Researcher: The target is dipeptidyl aminopeptidase/acylaminoacyl-peptidase.

Target sequence: MNEDIELLGARLVDDRITGEYDSFKIREIFFIDVFQPKKNYFVPRFHTAVGVFTVLLTLESCKFAFPEFKQLDNGNLVNLKRIKMVTETNYAITAHFDNNAATCNVARAKRKYVEHLFQKKA

Starting minibinder sequence: GVKKLLRALLPIIRRIKATGIAAEEAIITFVSLEIALEEGEDDPSDPIAVAASREVVFFFKQHPELFEGLSEEEKEKVREAEEIVKNN

Here is the predicted structure of the unmutated complex.
């Protein structure tokens, strides 16, 4: 996959789809999750270094479009190359990204895929 | 309607995808068209149809050589998508 490929997305503000379109590169994507802006309408939410966007895809089609991303929990698809560190508490395993951007959850069953990224202190 | 346009654009993008030139971008554009055909309304102001039209316009802006290689009929379909984007 060419990480310099640009995607066109509609910017999200407080989980509202705005009319502001901008582009971002695949390598700028931290992770994708899903949200429901209206009844019976589920859209992917792209958390990136340059903002939060939606692209006219589904989470399922994102698995096909971004085969190098890994599902670490129900409803996410994570660019493993962009994980800065992983923390673990009694309650959650959390992946952290550059610029203290949004974080994503890692299911316990997926812990082995990120063990090399754990911060030394729990 | 707008879905007739999107259906005409789908084989254009599929053909480009099959050549291997800009294949990853063509895959994304192809998927967006399929979603709009399945989930969108047949209305040129429907946000899903407009979003798919934007994806097509964006693809050819990134690859003007691929646009220039289209037939005149195919170029006209892309221009129709551009008009939808301009009006929304």
């Amino acid at each position: 996959m060419n990480e310099d490929i640009e995607l066109l997305g509609a910017r999200l503000v407080d989980d509202r789809i705005t009319g502001e379109y901008d582009s971002f590169k695949i390598r700028e994507i931290f992770f994708i999750d899903v949200f429901q802006p209206k009844k019976n309408y589920f859209v992917p939410r792209f958390h990136t270094a340059v903002g939060v966007f939606t692209v006219l895809l589904t989470l399922e089609s994102c698995k096909f479009a971004f085969p190098e991303f890994k599902q670490l929990d129900n409803g996410n698809l994570v660019n493993l190359k962009r994980i800065k560190m992983v923390t673990e508490t009694n309650y959650a395993i959390t992946a952290h990204f550059d610029n203290n951007a949004a974080t994503c959850n890692v299911a316990r069953a997926k812990r082995k895929y990120v063990e090399h990224l754990f911060q030394k202190k729990a | 309607g707008v879905k007739k346009l999107l259906r005409a654009l789908l084989p254009i993008i599929r053909r480009i995808k099959a050549t291997g030139i800009a294949a990853e971008e063509a895959i994304i554009t192809f998927v967006s068209l399929e979603i709009a055909l399945e989930e969108g309304e047949d209305d040129p102001s429907d946000p899903i149809a407009v979003a798919a039209s934007r994806e097509v316009v964006f693809f050819f802006k990134q690859h003007p050589e691929l646009f220039e290689g289209l037939s005149e009929e195919e170029k006209e379909k892309v221009r129709e998508a551009e008009e939808i984007v301009k009006n929304n």

Modeller: All structures and binding effects discussed here are predicted, not measured.

Researcher: What does p.Ser32Lys do to the binder?

Modeller: It is predicted to weaken binding. Ser32, on the binder's second helix, rests against target Leu56 and hydrogen-bonds to its backbone. The lysine mutant has no reliable bound arrangement, perhaps because a long, charged side chain fits poorly so close to the target's main chain.

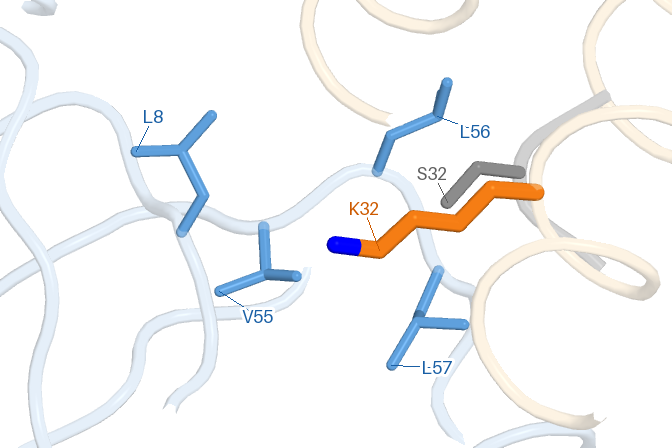
The p.Ser32Lys edit, with the old side chain in gray, the new one in orange and target Leu8, Val55, Leu56 and Leu57 in blue. Each close-up shows one of several predicted models, with close polar atoms joined by dashes; some don't hold up in repeat predictions, and the text doesn't count them.

Researcher: How does p.Arg54Leu fare, on the third helix?

Modeller: It ranks far lower than the parent sequence. Arg54 lies against target Tyr21, and with leucine the binder's placement becomes uncertain. Leucine gives up both reach and positive charge, either of which could matter beside an aromatic ring.

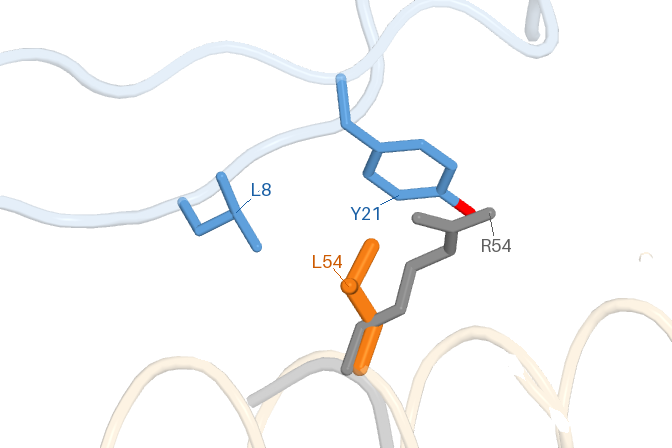
The p.Arg54Leu edit beside target Leu8 and Tyr21.

Researcher: What about p.Ile28Lys, on the second helix?

Modeller: That is expected to hurt badly. Ile28 only grazes target Leu7, Leu57 and Ala65, yet no dependable complex emerges with lysine. Those neighbours are all nonpolar, so the likely cost is taking a charge out of water with nothing to pair it with.

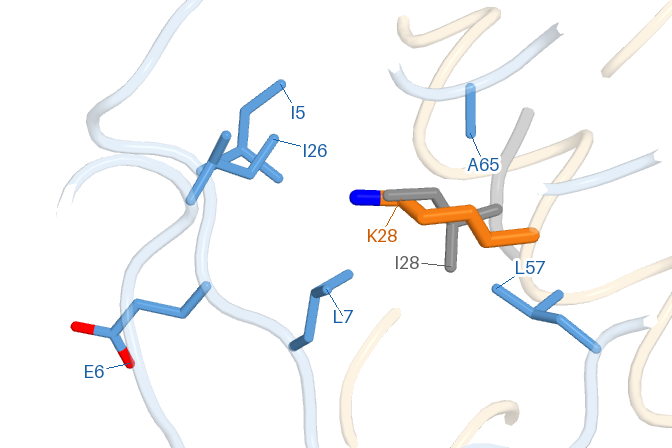
The p.Ile28Lys edit among target residues including Leu7, Leu57 and Ala65.

Researcher: And p.Arg54Val?

Modeller: This mutant is a much poorer predicted binder. Where arginine reaches target Tyr21, valine leaves the docking unresolved. It is short, uncharged and branched near the backbone, which helices tend to disfavor, so several losses may add up.

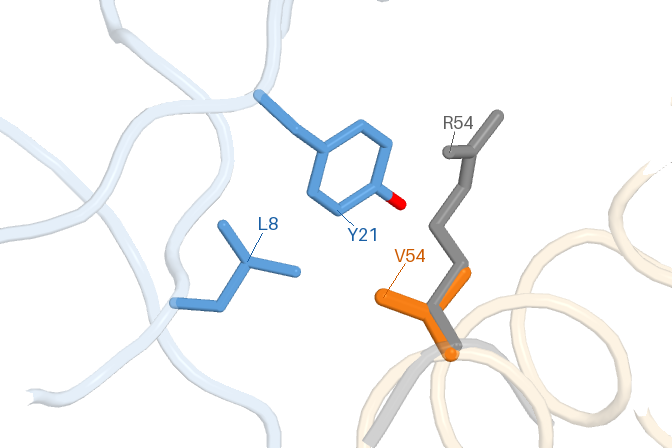
The p.Arg54Val edit with target Leu8 and Tyr21.

Researcher: What happens with p.Ala36Leu?

Modeller: It is predicted to diminish binding sharply. Ala36, on the second helix, just brushes target Leu56, and the mutant cannot be placed with confidence. A light contact need not mean spare room, and leucine may simply be too large here.

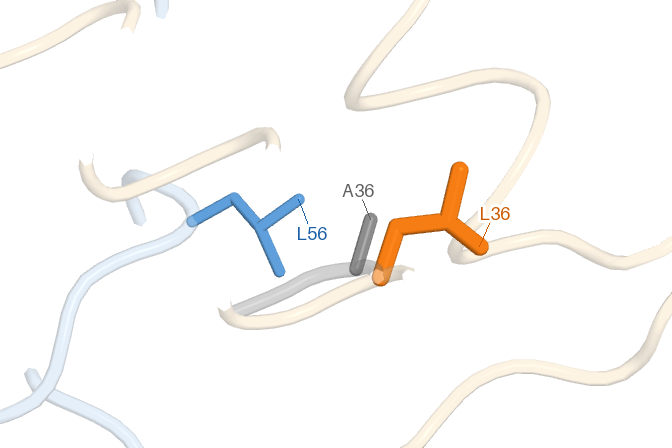
The p.Ala36Leu edit next to target Leu56.

Researcher: How does p.Ala52Tyr compare with the parent sequence?

Modeller: It ranks far lower. Ala52 makes glancing contact with the same target Leu56, from the third helix. Tyrosine yields no trustworthy bound structure, plausibly because its ring crowds a place where the two proteins approach closely.

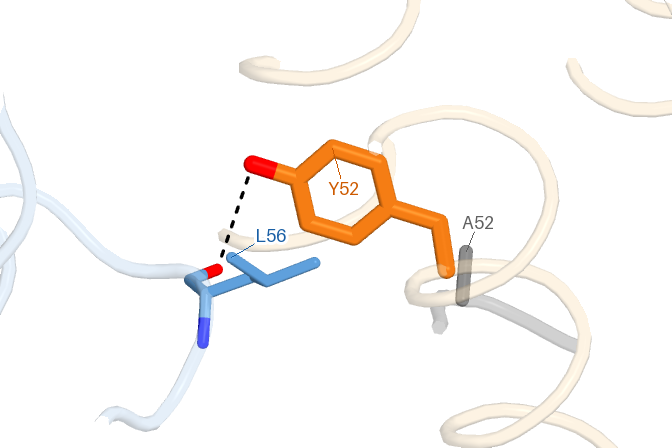
The p.Ala52Tyr edit next to target Leu56.

Researcher: What is the effect of p.Arg54Met?

Modeller: It is predicted to weaken binding greatly. Arginine's contact with target Tyr21 gives way to an uncertain binding mode. Methionine is long, flexible and comfortable in a helix, which suggests that those qualities are not enough without a positive charge.

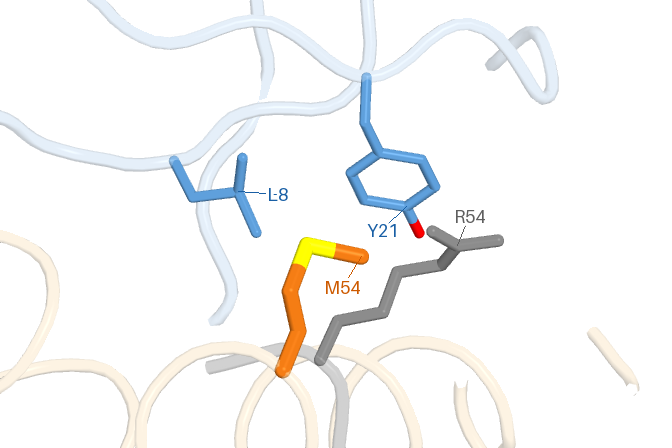
The p.Arg54Met mutant laid onto the parent sequence's pose, near target Leu8 and Tyr21.

Researcher: And p.Arg54Lys?

Modeller: This edit is predicted to strengthen binding, and it joins the parent sequence. Lysine lies against target Tyr21 as arginine does. Set beside leucine, valine and methionine, it points to a preference for a long, positive side chain, possibly through attraction between a cation and the aromatic ring. The contacts do not explain why lysine outranks arginine.

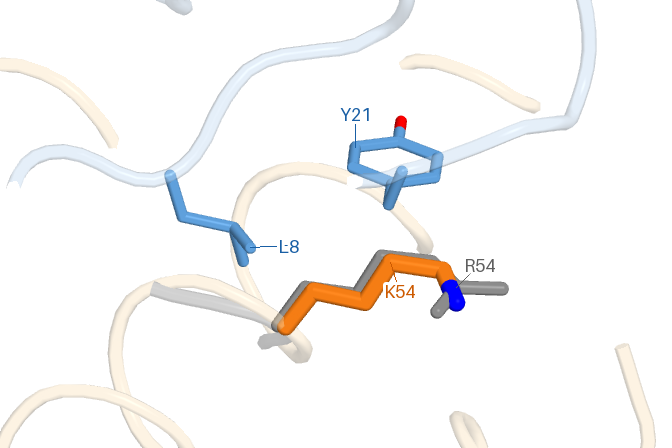
The p.Arg54Lys edit beside target Leu8 and Tyr21.

Researcher: From there, what does p.Lys54Pro do?

Modeller: It is expected to hurt severely, so Lys54 stays. Lysine packs against target Tyr21, whereas the proline mutant has no well-defined docking. Proline removes the charge and lacks the backbone hydrogen that helices use for bonding, so it may also distort the third helix.

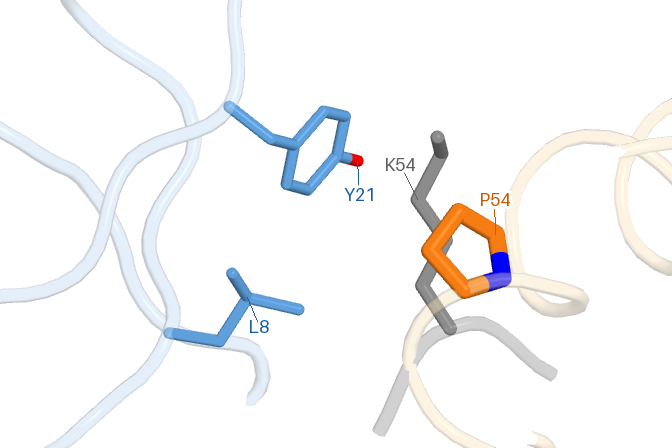
The p.Lys54Pro mutant laid onto the parent sequence's pose, near target Leu8 and Tyr21.

Researcher: How about p.Ile35Phe?

Modeller: The result is a far poorer predicted binder. Ile35, on the second helix, nestles against target Leu56 and Leu57, and with phenylalanine the complex is no longer reliably modelled. Both side chains are hydrophobic, so the size and shape of the rigid ring are the probable difficulty.

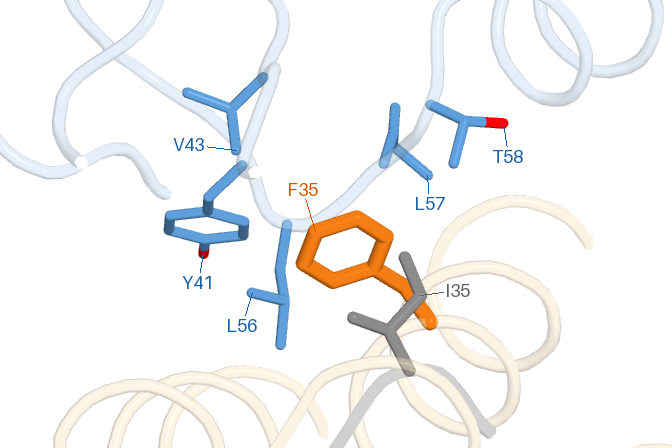
The p.Ile35Phe edit with target residues including Tyr41, Leu56 and Leu57.

Researcher: Where does p.Ala51Arg rank?

Modeller: Much lower than the parent sequence. Ala51, on the third helix, scarcely reaches target Tyr21 and Leu56, while arginine packs against both. The added contact does not explain the drop. One possibility is that the new charge sits badly beside the leucine or near the binder's own Lys54.

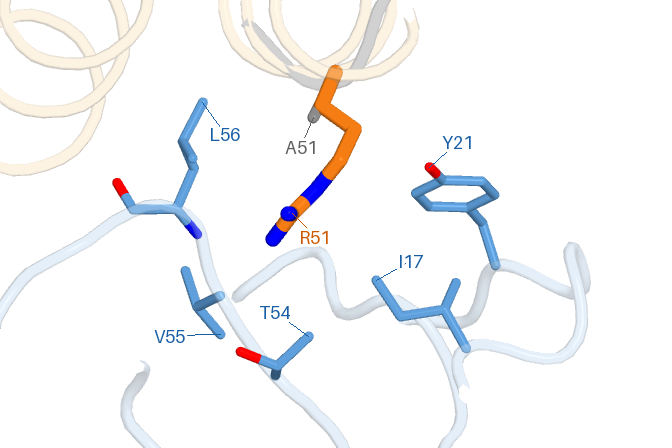
The p.Ala51Arg edit with target residues including Tyr21, Val55 and Leu56.

Researcher: What does p.Phe58His do?

Modeller: It is predicted to diminish binding greatly in this parent sequence. Phe58, on the third helix, covers target Glu6, Leu7, Leu8 and Ser23, all in strands. With the smaller, more polar histidine, no convincing complex appears, suggesting that the interface as it stands leans heavily on that packing.

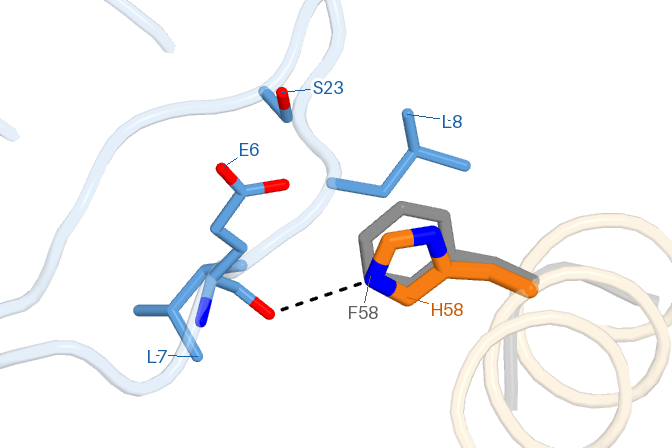
The p.Phe58His edit against target Glu6, Leu7, Leu8 and Ser23.

Researcher: And p.Ile27Phe, on the second helix?

Modeller: It is predicted to boost binding greatly and is carried forward alongside Lys54. In the parent sequence, Ile27 has no consistent contact with the target. Phenylalanine settles against target Ser61, Phe64 and Ala65, on a helix. Its ring probably spans a gap that isoleucine cannot fill, meeting an aromatic neighbour and covering nonpolar surface.

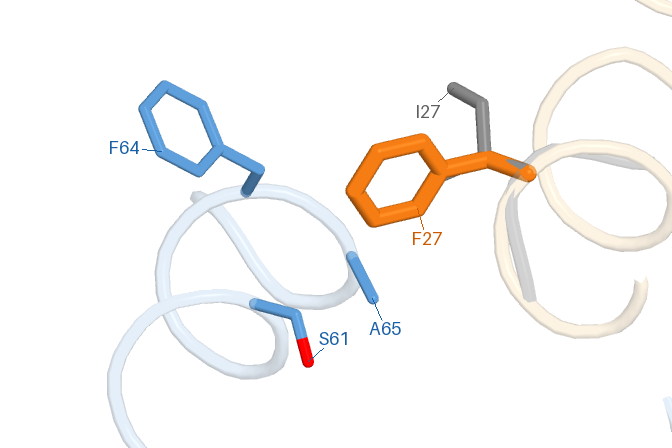
The p.Ile27Phe edit against target Ser61, Phe64 and Ala65.

Researcher: What comes of p.Ser32Pro?

Modeller: Predicted binding is about unchanged, and serine stays. Proline keeps the packing against target Leu56 but loses the hydrogen bond to its backbone, while binder Ile28 shifts from target Leu57 to Leu7. That bond therefore seems dispensable here, at least when the replacement is compact.

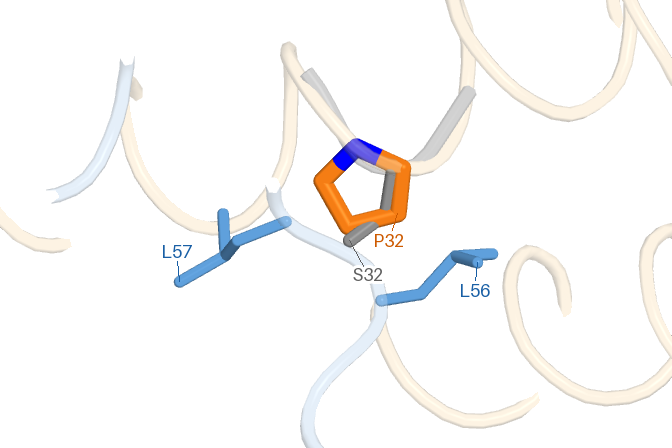
The p.Ser32Pro edit beside target Leu56 and Leu57.

Researcher: How does p.Glu24Arg fare?

Modeller: It ranks higher and becomes part of the parent sequence. Glu24, on the second helix, touches target Ile5. Arginine instead lies against target Ile26 and Ala65, hydrogen-bonds to the Ala65 backbone and forms a salt bridge with Glu68. The gain plausibly comes from using the whole side chain, with the stem packing and the positive tip finding polar partners.

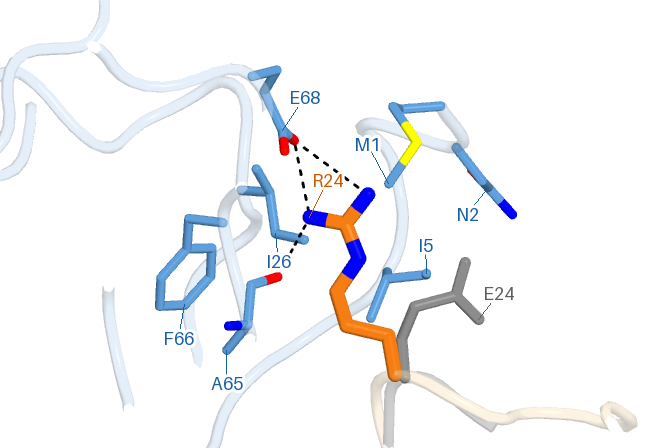
The p.Glu24Arg edit with target residues including Ile5, Ile26, Ala65 and Glu68.

Researcher: What about p.Ser32Tyr?

Modeller: It is expected to hurt and is not kept. Tyrosine retains serine's packing and backbone hydrogen bond at target Leu56, adding contact with Val55 and a bond to the Leu8 backbone. Binder Arg24 also gains contact with target Met1 and a bond to the Asn2 backbone, but binder Ile28 loses its packing against target Leu57. Together with the lysine and proline results, this suggests that bulk at position 32 disturbs the fit more than new contacts repay.

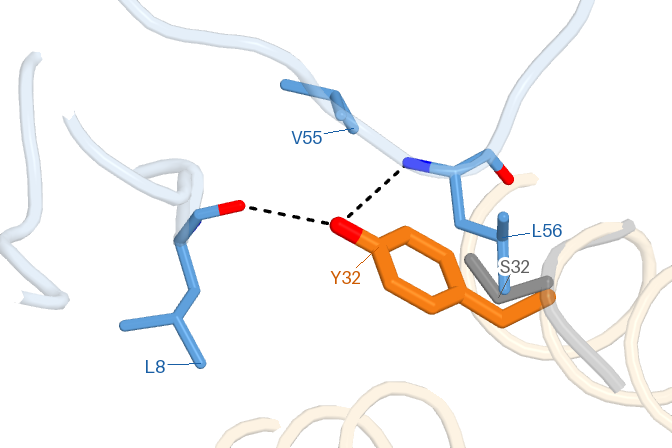
The p.Ser32Tyr edit beside target Leu8, Val55 and Leu56.

Researcher: How does p.Glu55Gln compare?

Modeller: It ranks about level, so the parent sequence keeps glutamate. Glu55, on the third helix, only skims target Leu8 and Val55. Glutamine, whose amide can donate a hydrogen bond, makes one to the Leu8 backbone, and binder Arg24 picks up target Met1. The new bond may do little more than replace one with water.

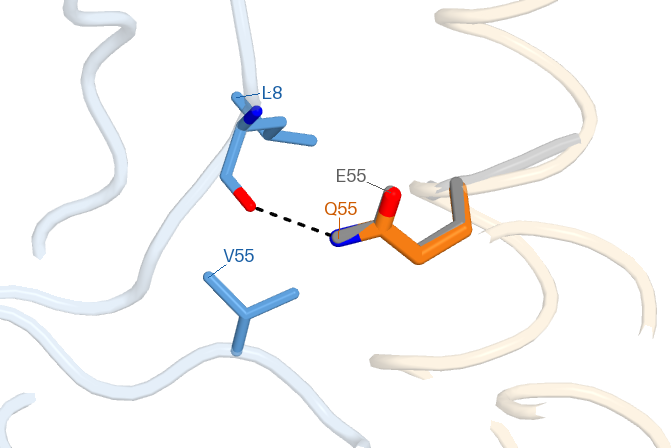
The p.Glu55Gln edit near target Leu8 and Val55.

Researcher: What does p.Phe58His do in the current parent sequence?

Modeller: Here it leaves predicted binding about the same, and Phe58 is retained. Histidine loses phenylalanine's packing against target Leu7 and Ser23, keeps Glu6 and Leu8, and hydrogen-bonds to the Glu6 backbone. Binder Arg24 again gains target Met1. The parent sequence now carries Phe27 and Arg24, which may hold the complex well enough to absorb a previously costly edit, though neither can be credited separately.

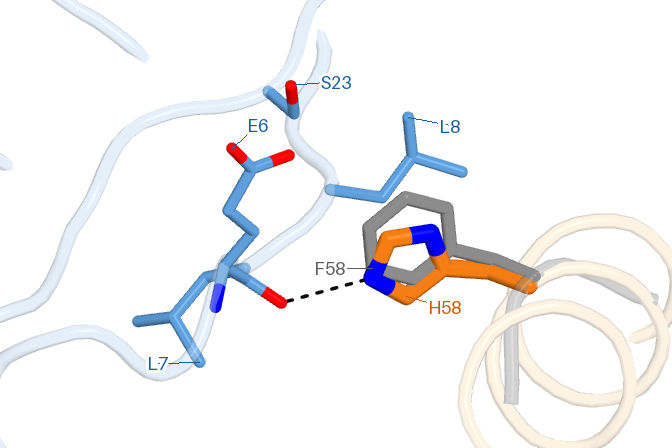
The p.Phe58His edit with target Glu6, Leu7, Leu8 and Ser23.

Researcher: Which design ranks highest overall?

Modeller: The one carrying p.Glu24Arg + p.Ile27Phe + p.Arg54Lys. It is a far better predicted binder than the starting sequence, and its interface is modelled with confidence.

Its sequence: GVKKLLRALLPIIRRIKATGIAAREAFITFVSLEIALEEGEDDPSDPIAVAASKEVVFFFKQHPELFEGLSEEEKEKVREAEEIVKNN

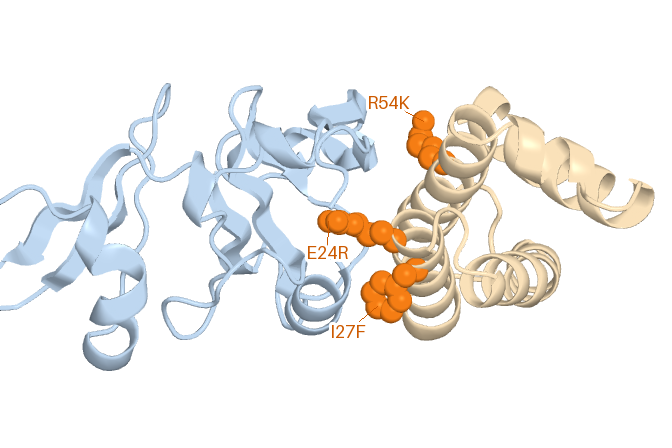
The whole final complex, with the target in pale blue, the binder in pale orange and the side chains from p.Glu24Arg + p.Ile27Phe + p.Arg54Lys as orange spheres.

Researcher: What does this target want from a binder?

Modeller: The predictions favor a closely fitted hydrophobic face flanked by long, positive side chains. On the binder's second helix, that means an aromatic ring at 27 against target Ser61, Phe64 and Ala65, and aliphatic residues at 28, 31 and 35 around target Leu57. Arginine suits 24, where it reaches target Glu68, while binder Glu25 rests against target Ile5. A compact residue suits 32, beside target Leu56.

On the third helix, they favor Ile48 against target Leu56, lysine at 54 against target Tyr21, and phenylalanine at 58 over the target's strands, with histidine tolerated only in the higher-ranking background.

They disfavor lysine at 28, large side chains at 32, phenylalanine at 35, uncharged replacements at 54, and bulky substitutes for the alanines at 36, 51 and 52. Around target Leu56 especially, a side chain that fits appears to matter more than one that adds contacts.